Changes to a minibinder against a GCN5-related N-acetyltransferase

The target is a GCN5-related N-acetyltransferase from Bacteroidota.

Target sequence: MDLLVTERLRLRHLTIQDAPFILELLNTPSWLTYIGDRGVRTLDDARNYMLHGPMSSYERHGFGLYRVALQDTDTPIGLCGLLQRETLDKPDIGFAFLPDHAGKGYGFESASAVLAHELAKPGLKAVAAIVTPTNQPSIRLIEKLGLRFQKRFRLINDSEELLLFEGPVP

Starting binder sequence: QDLIEKIKSRLKDRLTDEQFEKFIAFEYEKYKQRRKLREEAEKEADENGIELDFLGYDFFAFDDDYFLEQAVNRFLAQQQ

Here is the predicted structure of the unmutated complex.
Amino acid sequence: MDLLVTERLRLRHLTIQDAPFILELLNTPSWLTYIGDRGVRTLDDARNYMLHGPMSSYERHGFGLYRVALQDTDTPIGLCGLLQRETLDKPDIGFAFLPDHAGKGYGFESASAVLAHELAKPGLKAVAAIVTPTNQPSIRLIEKLGLRFQKRFRLINDSEELLLFEGPVP
Amino acid sequence: QDLIEKIKSRLKDRLTDEQFEKFIAFEYEKYKQRRKLREEAEKEADENGIELDFLGYDFFAFDDDYFLEQAVNRFLAQQQ
């Protein structure tokens, strides 16, 4: 049932029963502004988000975005996990939390545990993170997680440069 | 470039080349704006000693055909 347990958190695969939580999370002002609006407005939309996103990833890769909840109450508070992009040869780490649970270090706590869990598997040797050169807070977090700068790249021609971090470093 | 070719291949029967170029530009501008706003918020949080609540999710969000189809439909609805 639980995939991971940390000091304060428990993480598991999303299930269809998590649709109300997904609907809430994806419609917070912070999600809409910083991650994007994918038109998830109904419980059926939330189910489709999970079926085509995280749940598809669990089947295809053995990893994906996990439901993060408070250990003591099982209150869902966010998502954390690995995503395999078509443009990268390694999955990248990500997380997002409800505003009511912001600023409490849950991002680092969950991401640290996810990395330890996934890198213990025989099929995964490293993970990635992508960040703009000017986002110093995110760069510091990425480095704290044990990832190191590898190269600069662009998503499309004439786009701004991004930094690629990878780890663990051999 | 490799990303653009992969997306174009997935949409080969849905958009003309002209529509595809506009679609990509439209989606990239939205992505760029989201990243700018997020970086500004994270800088402010960092200045106030507040730990980050977001990492990743900074892509075109086209890893699955379902999400790509929804984006195309929204784009086409705006082209009238």
């Amino acid at each position: 049932m639980d995939l991971l347990v940390t000091e304060r958190l428990r993480l598991r695969h999303l299930t269809i029963q998590d649709a109300p939580f997904i609907l809430e999370l994806l419609n917070t002002p912070s999600w809409l502004t910083y991650i994007g609006d994918r038109g998830v407005r109904t419980l059926d939309d939330a189910r489709n988000y999970m079926l085509h996103g995280p749940m598809s990833s669990y089947e295809r890769h053995g990893f994906g975005l996990y439901r993060v909840a408070l250990q003591d109450t099982d209150t869902p508070i966010g998502l954390c996990g690995l995503l395999q992009r078509e443009t990268l040869d390694k999955p990248d780490i990500g997380f997002a939390f409800l505003p009511d649970h912001a600023g409490k270090g849950y991002g680092f706590e969950s991401a640290s545990a996810v990395l330890a869990h996934e890198l213990a598997k025989p099929g995964l040797k490293a993970v990635a993170a992508i960040v703009t050169p000017t986002n110093q807070p995110s760069i510091r977090l990425i480095e704290k997680l044990g990832l190191r700068f590898q190269k600069r790249f662009r998503l499309i021609n004439d786009s701004e440069e991004l930094l690629l971090f990878e780890g663990p470093v051999p | 470039q490799d990303l653009i070719e992969k997306i174009k291949s997935r949409l080969k029967d849905r958009l003309t080349d002209e529509q595809f170029e506009k679609f990509i530009a439209f989606e990239y501008e939205k992505y760029k704006q989201r990243r700018k706003l997020r970086e500004e918020a994270e800088k402010e949080a960092d200045e106030n000693g507040i730990e980050l609540d977001f990492l990743g999710y900074d892509f075109f969000a086209f890893d699955d055909d379902y999400f790509l189809e929804q984006a195309v439909n929204r784009f086409l609805a705006q082209q009238q």

Every structure here, like every gain, loss or tie in binding, is computed rather than measured.

1. Asp53→Arg and Tyr66→Arg are made in the starting binder, which serves as the parent sequence. Loop residue Asp53 pairs backbones with target Phe97 and touches Ala102; Tyr66, in helix 3, rests on target Asn48 and His52. In silico, affinity falls steeply, and both changes are dropped. The variant has no reliable modelled pose, so contacts cannot explain the loss.

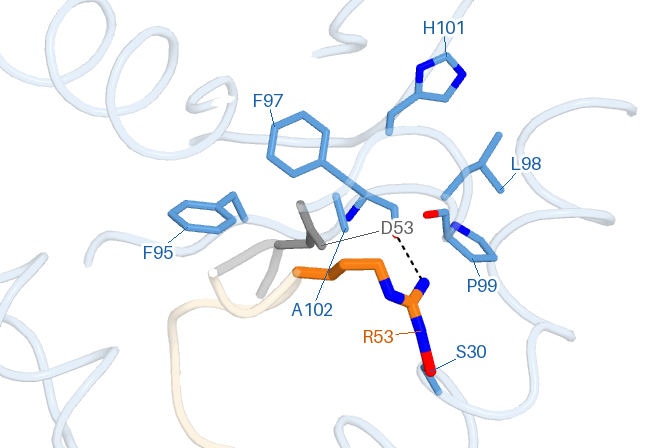
Asp53→Arg, with the old side chain gray, the new one orange, and target residues including Phe97 and Ala102 blue. The close-ups each come from a single predicted structure, whose polar contacts are dashed; the text goes by what most predictions agree on, which may be fewer bonds.

2. Glu51→Phe and Asp64→Glu change loop residues that respectively hydrogen-bond to the backbone of target Gly105 and touch target His52. The predicted effect on binding is unfavorable, and the parent sequence stands. Phe51 moves to target Pro137 and Leu141, and Glu64 forms a salt bridge with target Arg60. These gains may not offset helix 3 losing contact with target Arg38.

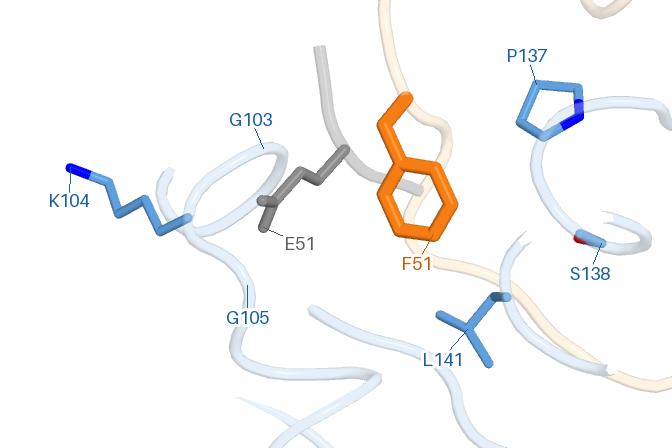
Glu51→Phe, with target Gly105, Pro137 and Leu141.

3. Binder Arg38→Tyr, in helix 2 against target Tyr34, accompanies Tyr66→Phe, against target Asn48 and His52. The pair leaves predicted affinity about as is and is not kept. Tyr38 touches target Thr33 and Tyr34, while binder Leu37 and Ala41 lose contacts there. Phe66 retains both partners, suggesting that the hydroxyl is dispensable.

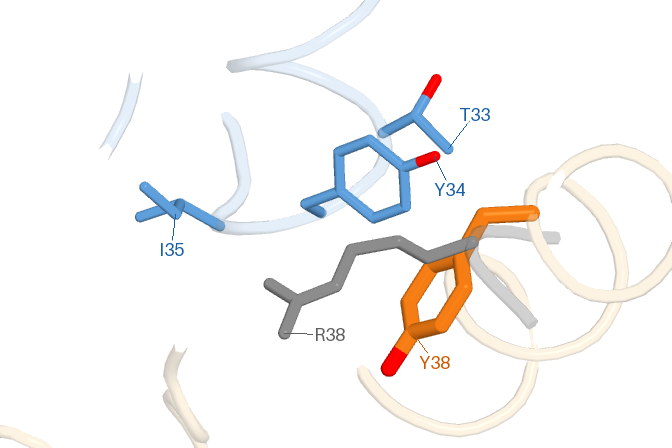
Binder Arg38→Tyr, with target Thr33, Tyr34 and Ile35.

4. Lys6→Tyr changes a helix 1 residue hydrogen-bonded to the backbone of target Glu86, and Leu52→Phe a loop residue on target Pro137 and Ser138. Computed affinity is on par with the parent sequence, which stays. Tyr6 lies against target Glu86 and Thr87, and Phe52 against target Tyr34. The new packing may just balance lost polar contacts, including binder Arg10's salt bridge to target Glu86.

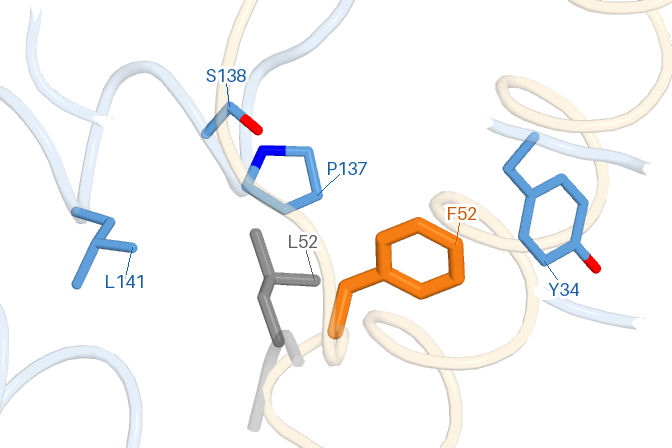
Leu52→Phe, with target Tyr34, Pro137 and Ser138.

5. Glu51→Asp and Asp64→Phe replace the residues that meet target Gly105 and His52. The computed call on binding is neutral, and neither is kept. Asp51 has no lasting partner, and Phe64 turns to target Glu86, so neither original contact appears essential.

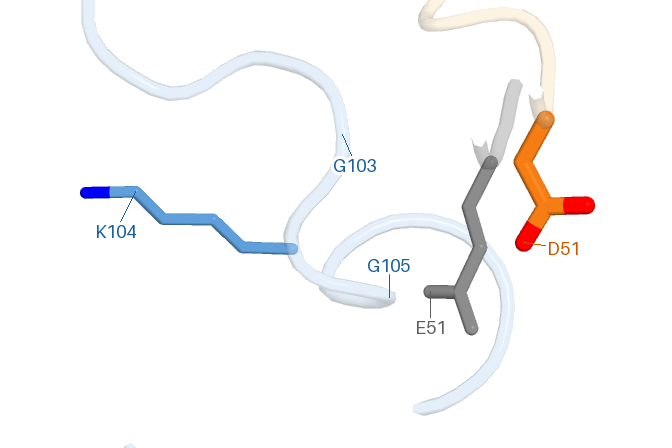
Glu51→Asp, with target Gly103, Lys104 and Gly105.

6. Leu55→His comes with Tyr66→Ser. Leu55 pairs backbones with target Phe95 and sits among Phe95, Leu141 and Ile142; Tyr66 covers target Asn48 and His52. The changes weaken predicted affinity and are dropped. His55 keeps the backbone bond and meets target Ile93, Phe95 and Ile142, while Ser66 reaches only target His52. A polar ring in a hydrophobic pocket, thinner packing by helix 3, or both could be responsible.

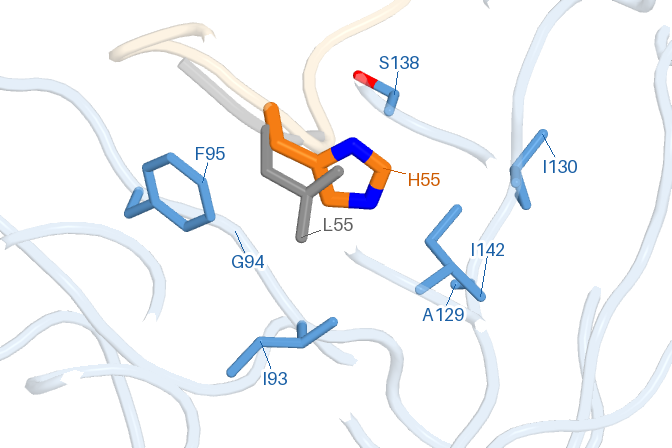
Leu55→His, with target Ile93, Phe95 and Ile142.

7. Leu55→Ser changes the same residue beside target Phe95, and Asp58→Gln replaces the loop's salt-bridge partner for target Arg85. Modelled affinity declines, so the parent sequence stays. Ser55 still bonds to the backbone of target Phe95 but misses Leu141 and Ile142, and Gln58 touches target Ile35 instead of Arg85. Lost hydrophobic burial and lost charge pairing are both plausible costs.

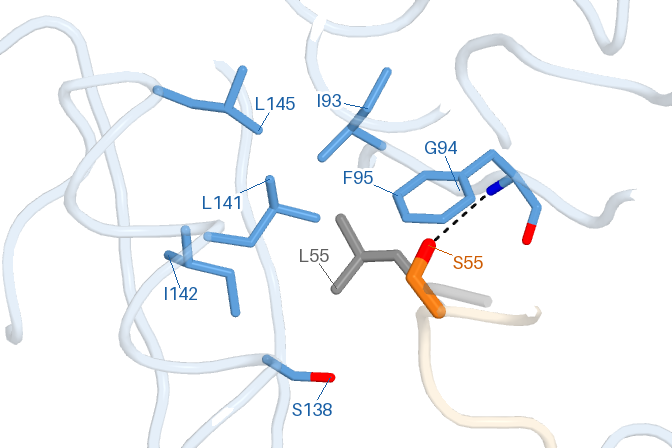
Leu55→Ser, with target Phe95, Leu141 and Ile142.

8. Ala41→Val and Glu42→Pro lie in helix 2, where Ala41 touches target Tyr34 and Glu42 hydrogen-bonds to target Asn135. The binding prediction is unfavorable, and both are dropped. Val41 keeps its partner, but Pro42 has no stable one. Proline cannot make the side-chain bond and, lacking a backbone NH, probably also strains the helix.

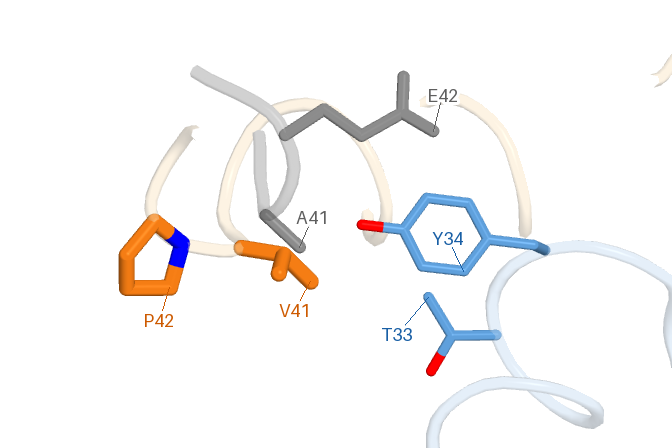
Glu42→Pro and Ala41→Val, with target Thr33 and Tyr34 and the old binder overlaid on the new pose.

9. Leu3→Ile changes a helix 1 residue on target Thr87. Tyr28→Met changes a helix 2 residue that touches target Ile156 and Ser159 and bonds to the backbone of Glu160. Together they improve predicted affinity, and the variant becomes the parent sequence. Ile3 spans target Thr87, Leu155 and Ile156, and Met28 stays on target Ile156. Better hydrophobic packing may outweigh the lost bonds to target Glu86 and Glu160, though neither change is tested alone.

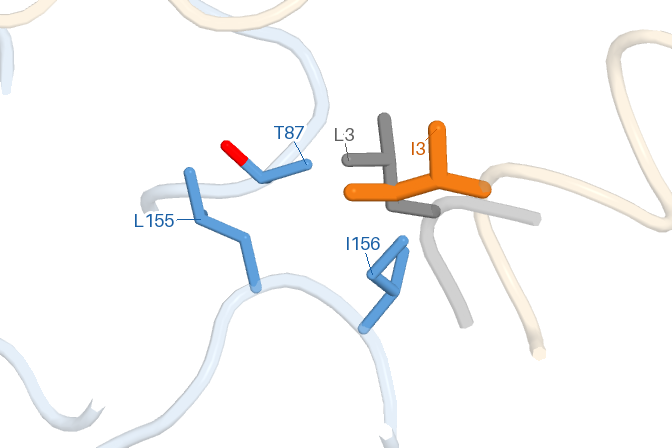
Leu3→Ile, with target Thr87, Leu155 and Ile156.

10. Asp46→Asn comes with Tyr57→Leu. Asp46, in helix 2, touches target Gln136 and Pro137 and forms a salt bridge with Arg140. Loop residue Tyr57 lies on target Ile130, Leu155 and Leu162, its backbone bonded to Arg85. In silico, affinity roughly matches the parent sequence, which is retained. Asn46 hydrogen-bonds to target Arg140, and Leu57 relocates among target Trp31, Ile35, Leu65, Leu83 and Phe95, apparently trading one hydrophobic patch for another.

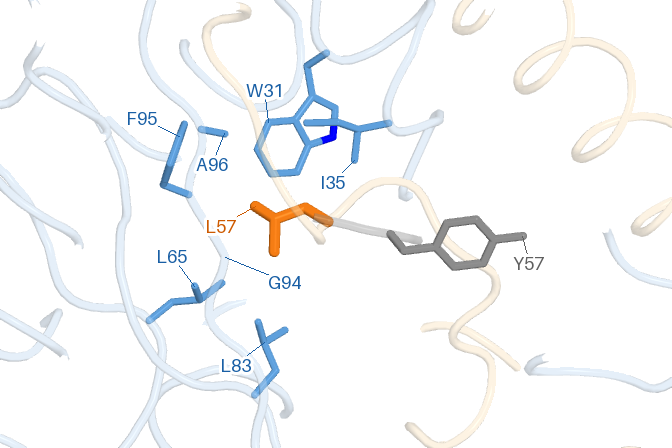
Tyr57→Leu, with target Trp31, Ile35, Leu83 and Phe95 and the old binder overlaid on the new pose.

11. Binder Arg38→Lys changes a residue bonded to the backbone of target Tyr34, and Leu55→Met the one on target Phe95 and Ile142. The predicted effect on binding is neutral, and neither is kept. Lys38 still touches target Tyr34, while Met55 keeps target Phe95 and reaches Trp31, Ile35, Leu65 and Leu83. That burial may compensate for lost backbone pairing with target Phe95 and Phe97.

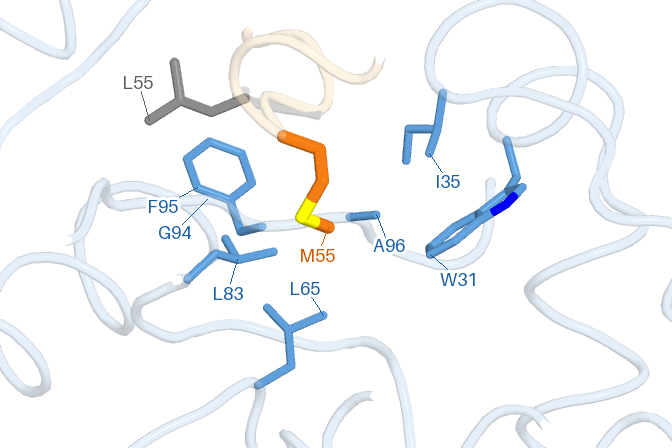
Leu55→Met, with target Trp31, Ile35, Leu65, Leu83 and Phe95.

12. Tyr57→Asp and Ala61→Asp add two acids to the loop. Tyr57 lies on target Ile130, Leu155 and Leu162, and Ala61 touches target Arg38. The pair strengthens predicted affinity and enters the parent sequence. Asp57 gives up the ring's packing but keeps its backbone bond to target Arg85. Asp61 makes a salt bridge and a backbone hydrogen bond to target Arg38, and binder Asp58 now pairs backbones with target Ile35. Matching the arginine's charge likely helps seat the loop, although the two changes are not separated.

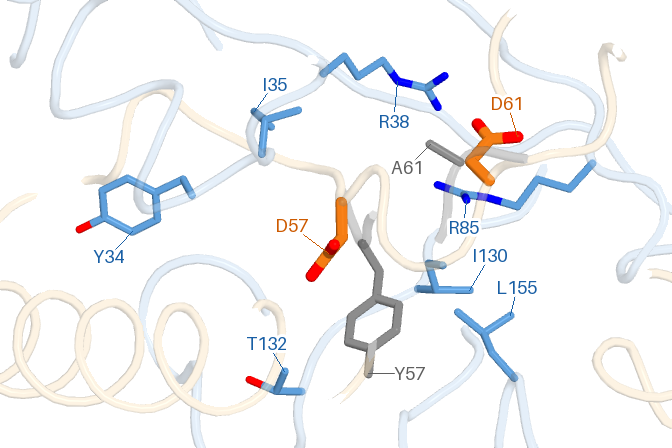
Tyr57→Asp and Ala61→Asp, with target Ile35, Arg38, Arg85 and Ile130.

13. Arg34→Met comes with Phe54→Tyr. Arg34, in helix 2, bonds to the backbone of target Thr33, Tyr34 and Ile35; loop residue Phe54 nestles among target Ser30, Tyr34, Ile35 and Ala96. Computed affinity drops far below the parent sequence, which stands. Met34 merely touches target Ile35, and the pose shifts, with Tyr54 among target Ile93, Phe95 and Ile142 and bonded to the backbone of Ile130. Both the missing arginine bonds and the displaced loop may contribute.

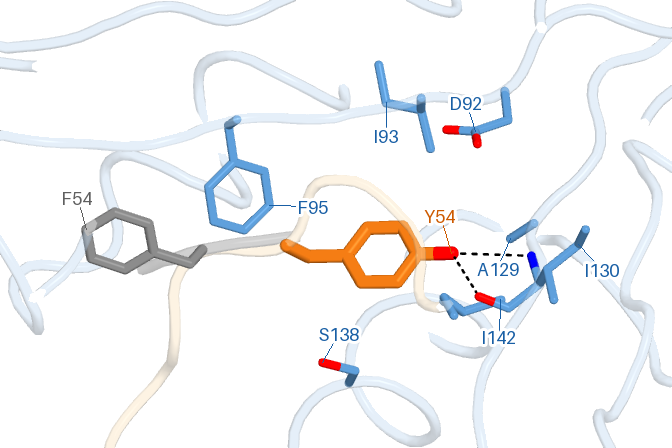
Phe54→Tyr, with target Ile93, Phe95, Ile130 and Ile142.

14. Asp61→Pro replaces an acid paired with target Arg38, and Phe67→Val a helix 3 ring on target Arg38, Tyr49, His52 and Gly53. The computed call on binding is strongly unfavorable, and both are dropped. Pro61 only grazes target Arg38, which is also Val67's sole remaining partner. Binder Asp58 loses its backbone bond to target Ile35. The cost probably reflects losing charge pairing and aromatic packing in the same region.

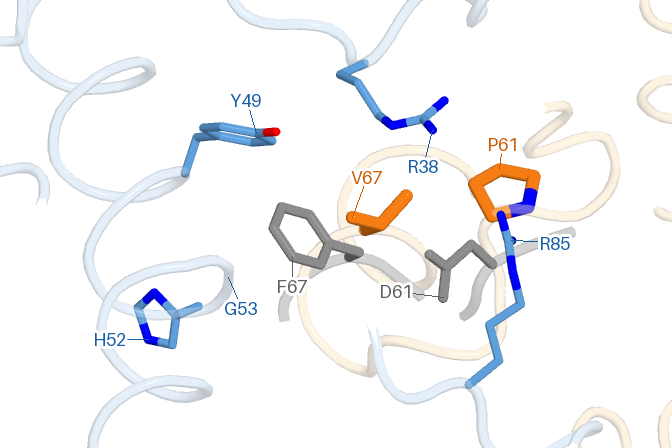
Phe67→Val and Asp61→Pro, with target Arg38, Tyr49, His52 and Gly53.

15. Phe54→Tyr, at the ring beside target Tyr34 and Ala96, now accompanies Asp64→Asn, beside target His52. The changes weaken predicted affinity and are not kept. Asn64 bonds to the backbone of target His52. The pose shifts again, Tyr54 occupies the target's Ile93, Phe95 and Ile142 pocket, and binder Asp53 loses its pairing with target Phe97. The recurrence suggests that the added hydroxyl favors a different loop register.

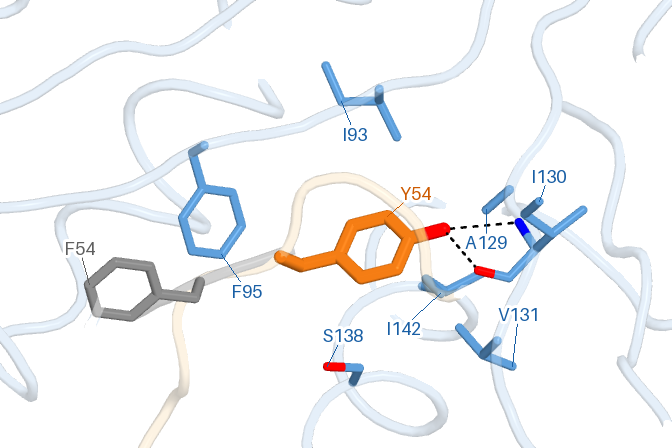
Phe54→Tyr, with target Ile93, Phe95, Ile130 and Val131.

16. Asp58→Gly and Asp61→Asn replace two acids that form salt bridges with target Arg38; Asp58 also pairs backbones with target Ile35. In silico, affinity declines sharply, and the parent sequence stays. In a shifted pose, Gly58 only brushes target Leu155 and Leu162, and Asn61 scarcely reaches target Asp37 and Arg38. Removing the charges likely releases the loop, and glycine's flexibility may add to this.

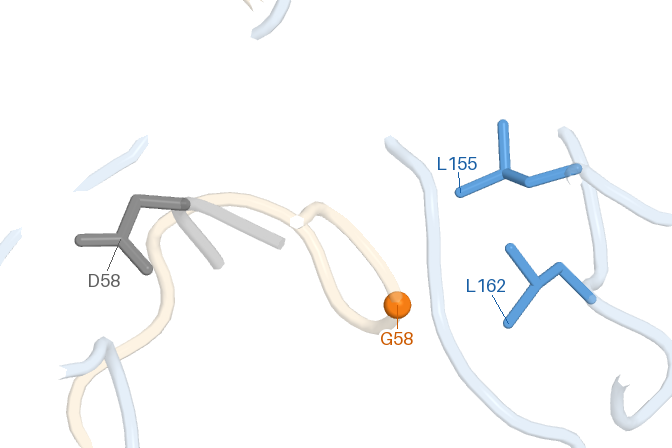
Asp58→Gly, with target Leu155 and Leu162 and the old binder overlaid on the new pose.

17. Asp63→His comes with Tyr66→Ser. Loop residue Asp63 bonds to the backbone of target Glu86, close to its like charge, and Tyr66 rests on target Asn48 and His52. The predicted effect on binding is unfavorable, and both are dropped. His63 makes only glancing contacts, and Ser66 loses target Asn48, as in trial 6. Any relief of repulsion seems too small to repay the lost bond and packing.

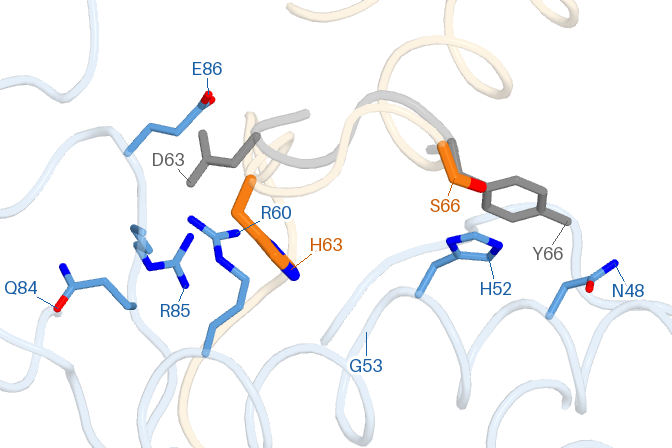
Asp63→His and Tyr66→Ser, with target Asn48, His52 and Glu86.

The best design comes from trial 12 and carries Leu3→Ile, Tyr28→Met, Tyr57→Asp and Ala61→Asp. It is predicted to bind far better than the starting binder, with a confidently modelled interface.

Final binder sequence: QDIIEKIKSRLKDRLTDEQFEKFIAFEMEKYKQRRKLREEAEKEADENGIELDFLGDDFFDFDDDYFLEQAVNRFLAQQQ

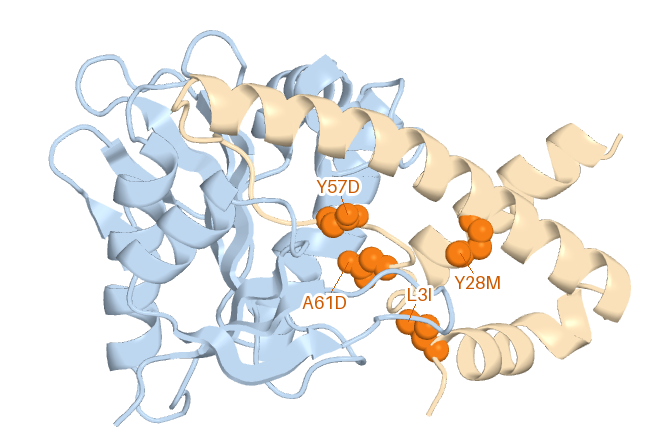
The final complex, with the target pale blue, the binder pale orange, and side chains that differ from the start as orange spheres.

The predictions favor a binder whose loop combines acidic and hydrophobic anchors, though paired changes make each position's role an inference. Aspartates at binder positions 58 and 61 engage target Arg38, and position 57 needs no ring. Positions 53 and 55 pair backbones with target Phe97 and Phe95, with phenylalanine preferred at 54 and a nonpolar leucine or methionine at 55.

On the binder's helices, the predictions favor hydrophobic Ile3 and Met28 against target Ile156, and aromatic rings at 66 and 67 around target His52. They also favor keeping binder Arg34 bonded to the target backbone from Thr33 to Ile35, and binder Glu42 to target Asn135. Changes to avoid, each seen in a pair with weaker predicted binding, include arginine at 53 or 66, tyrosine at 54, polar residues at 55, uncharged replacements for the acids at 58 and 61, proline at 42, and small side chains at 66 or 67.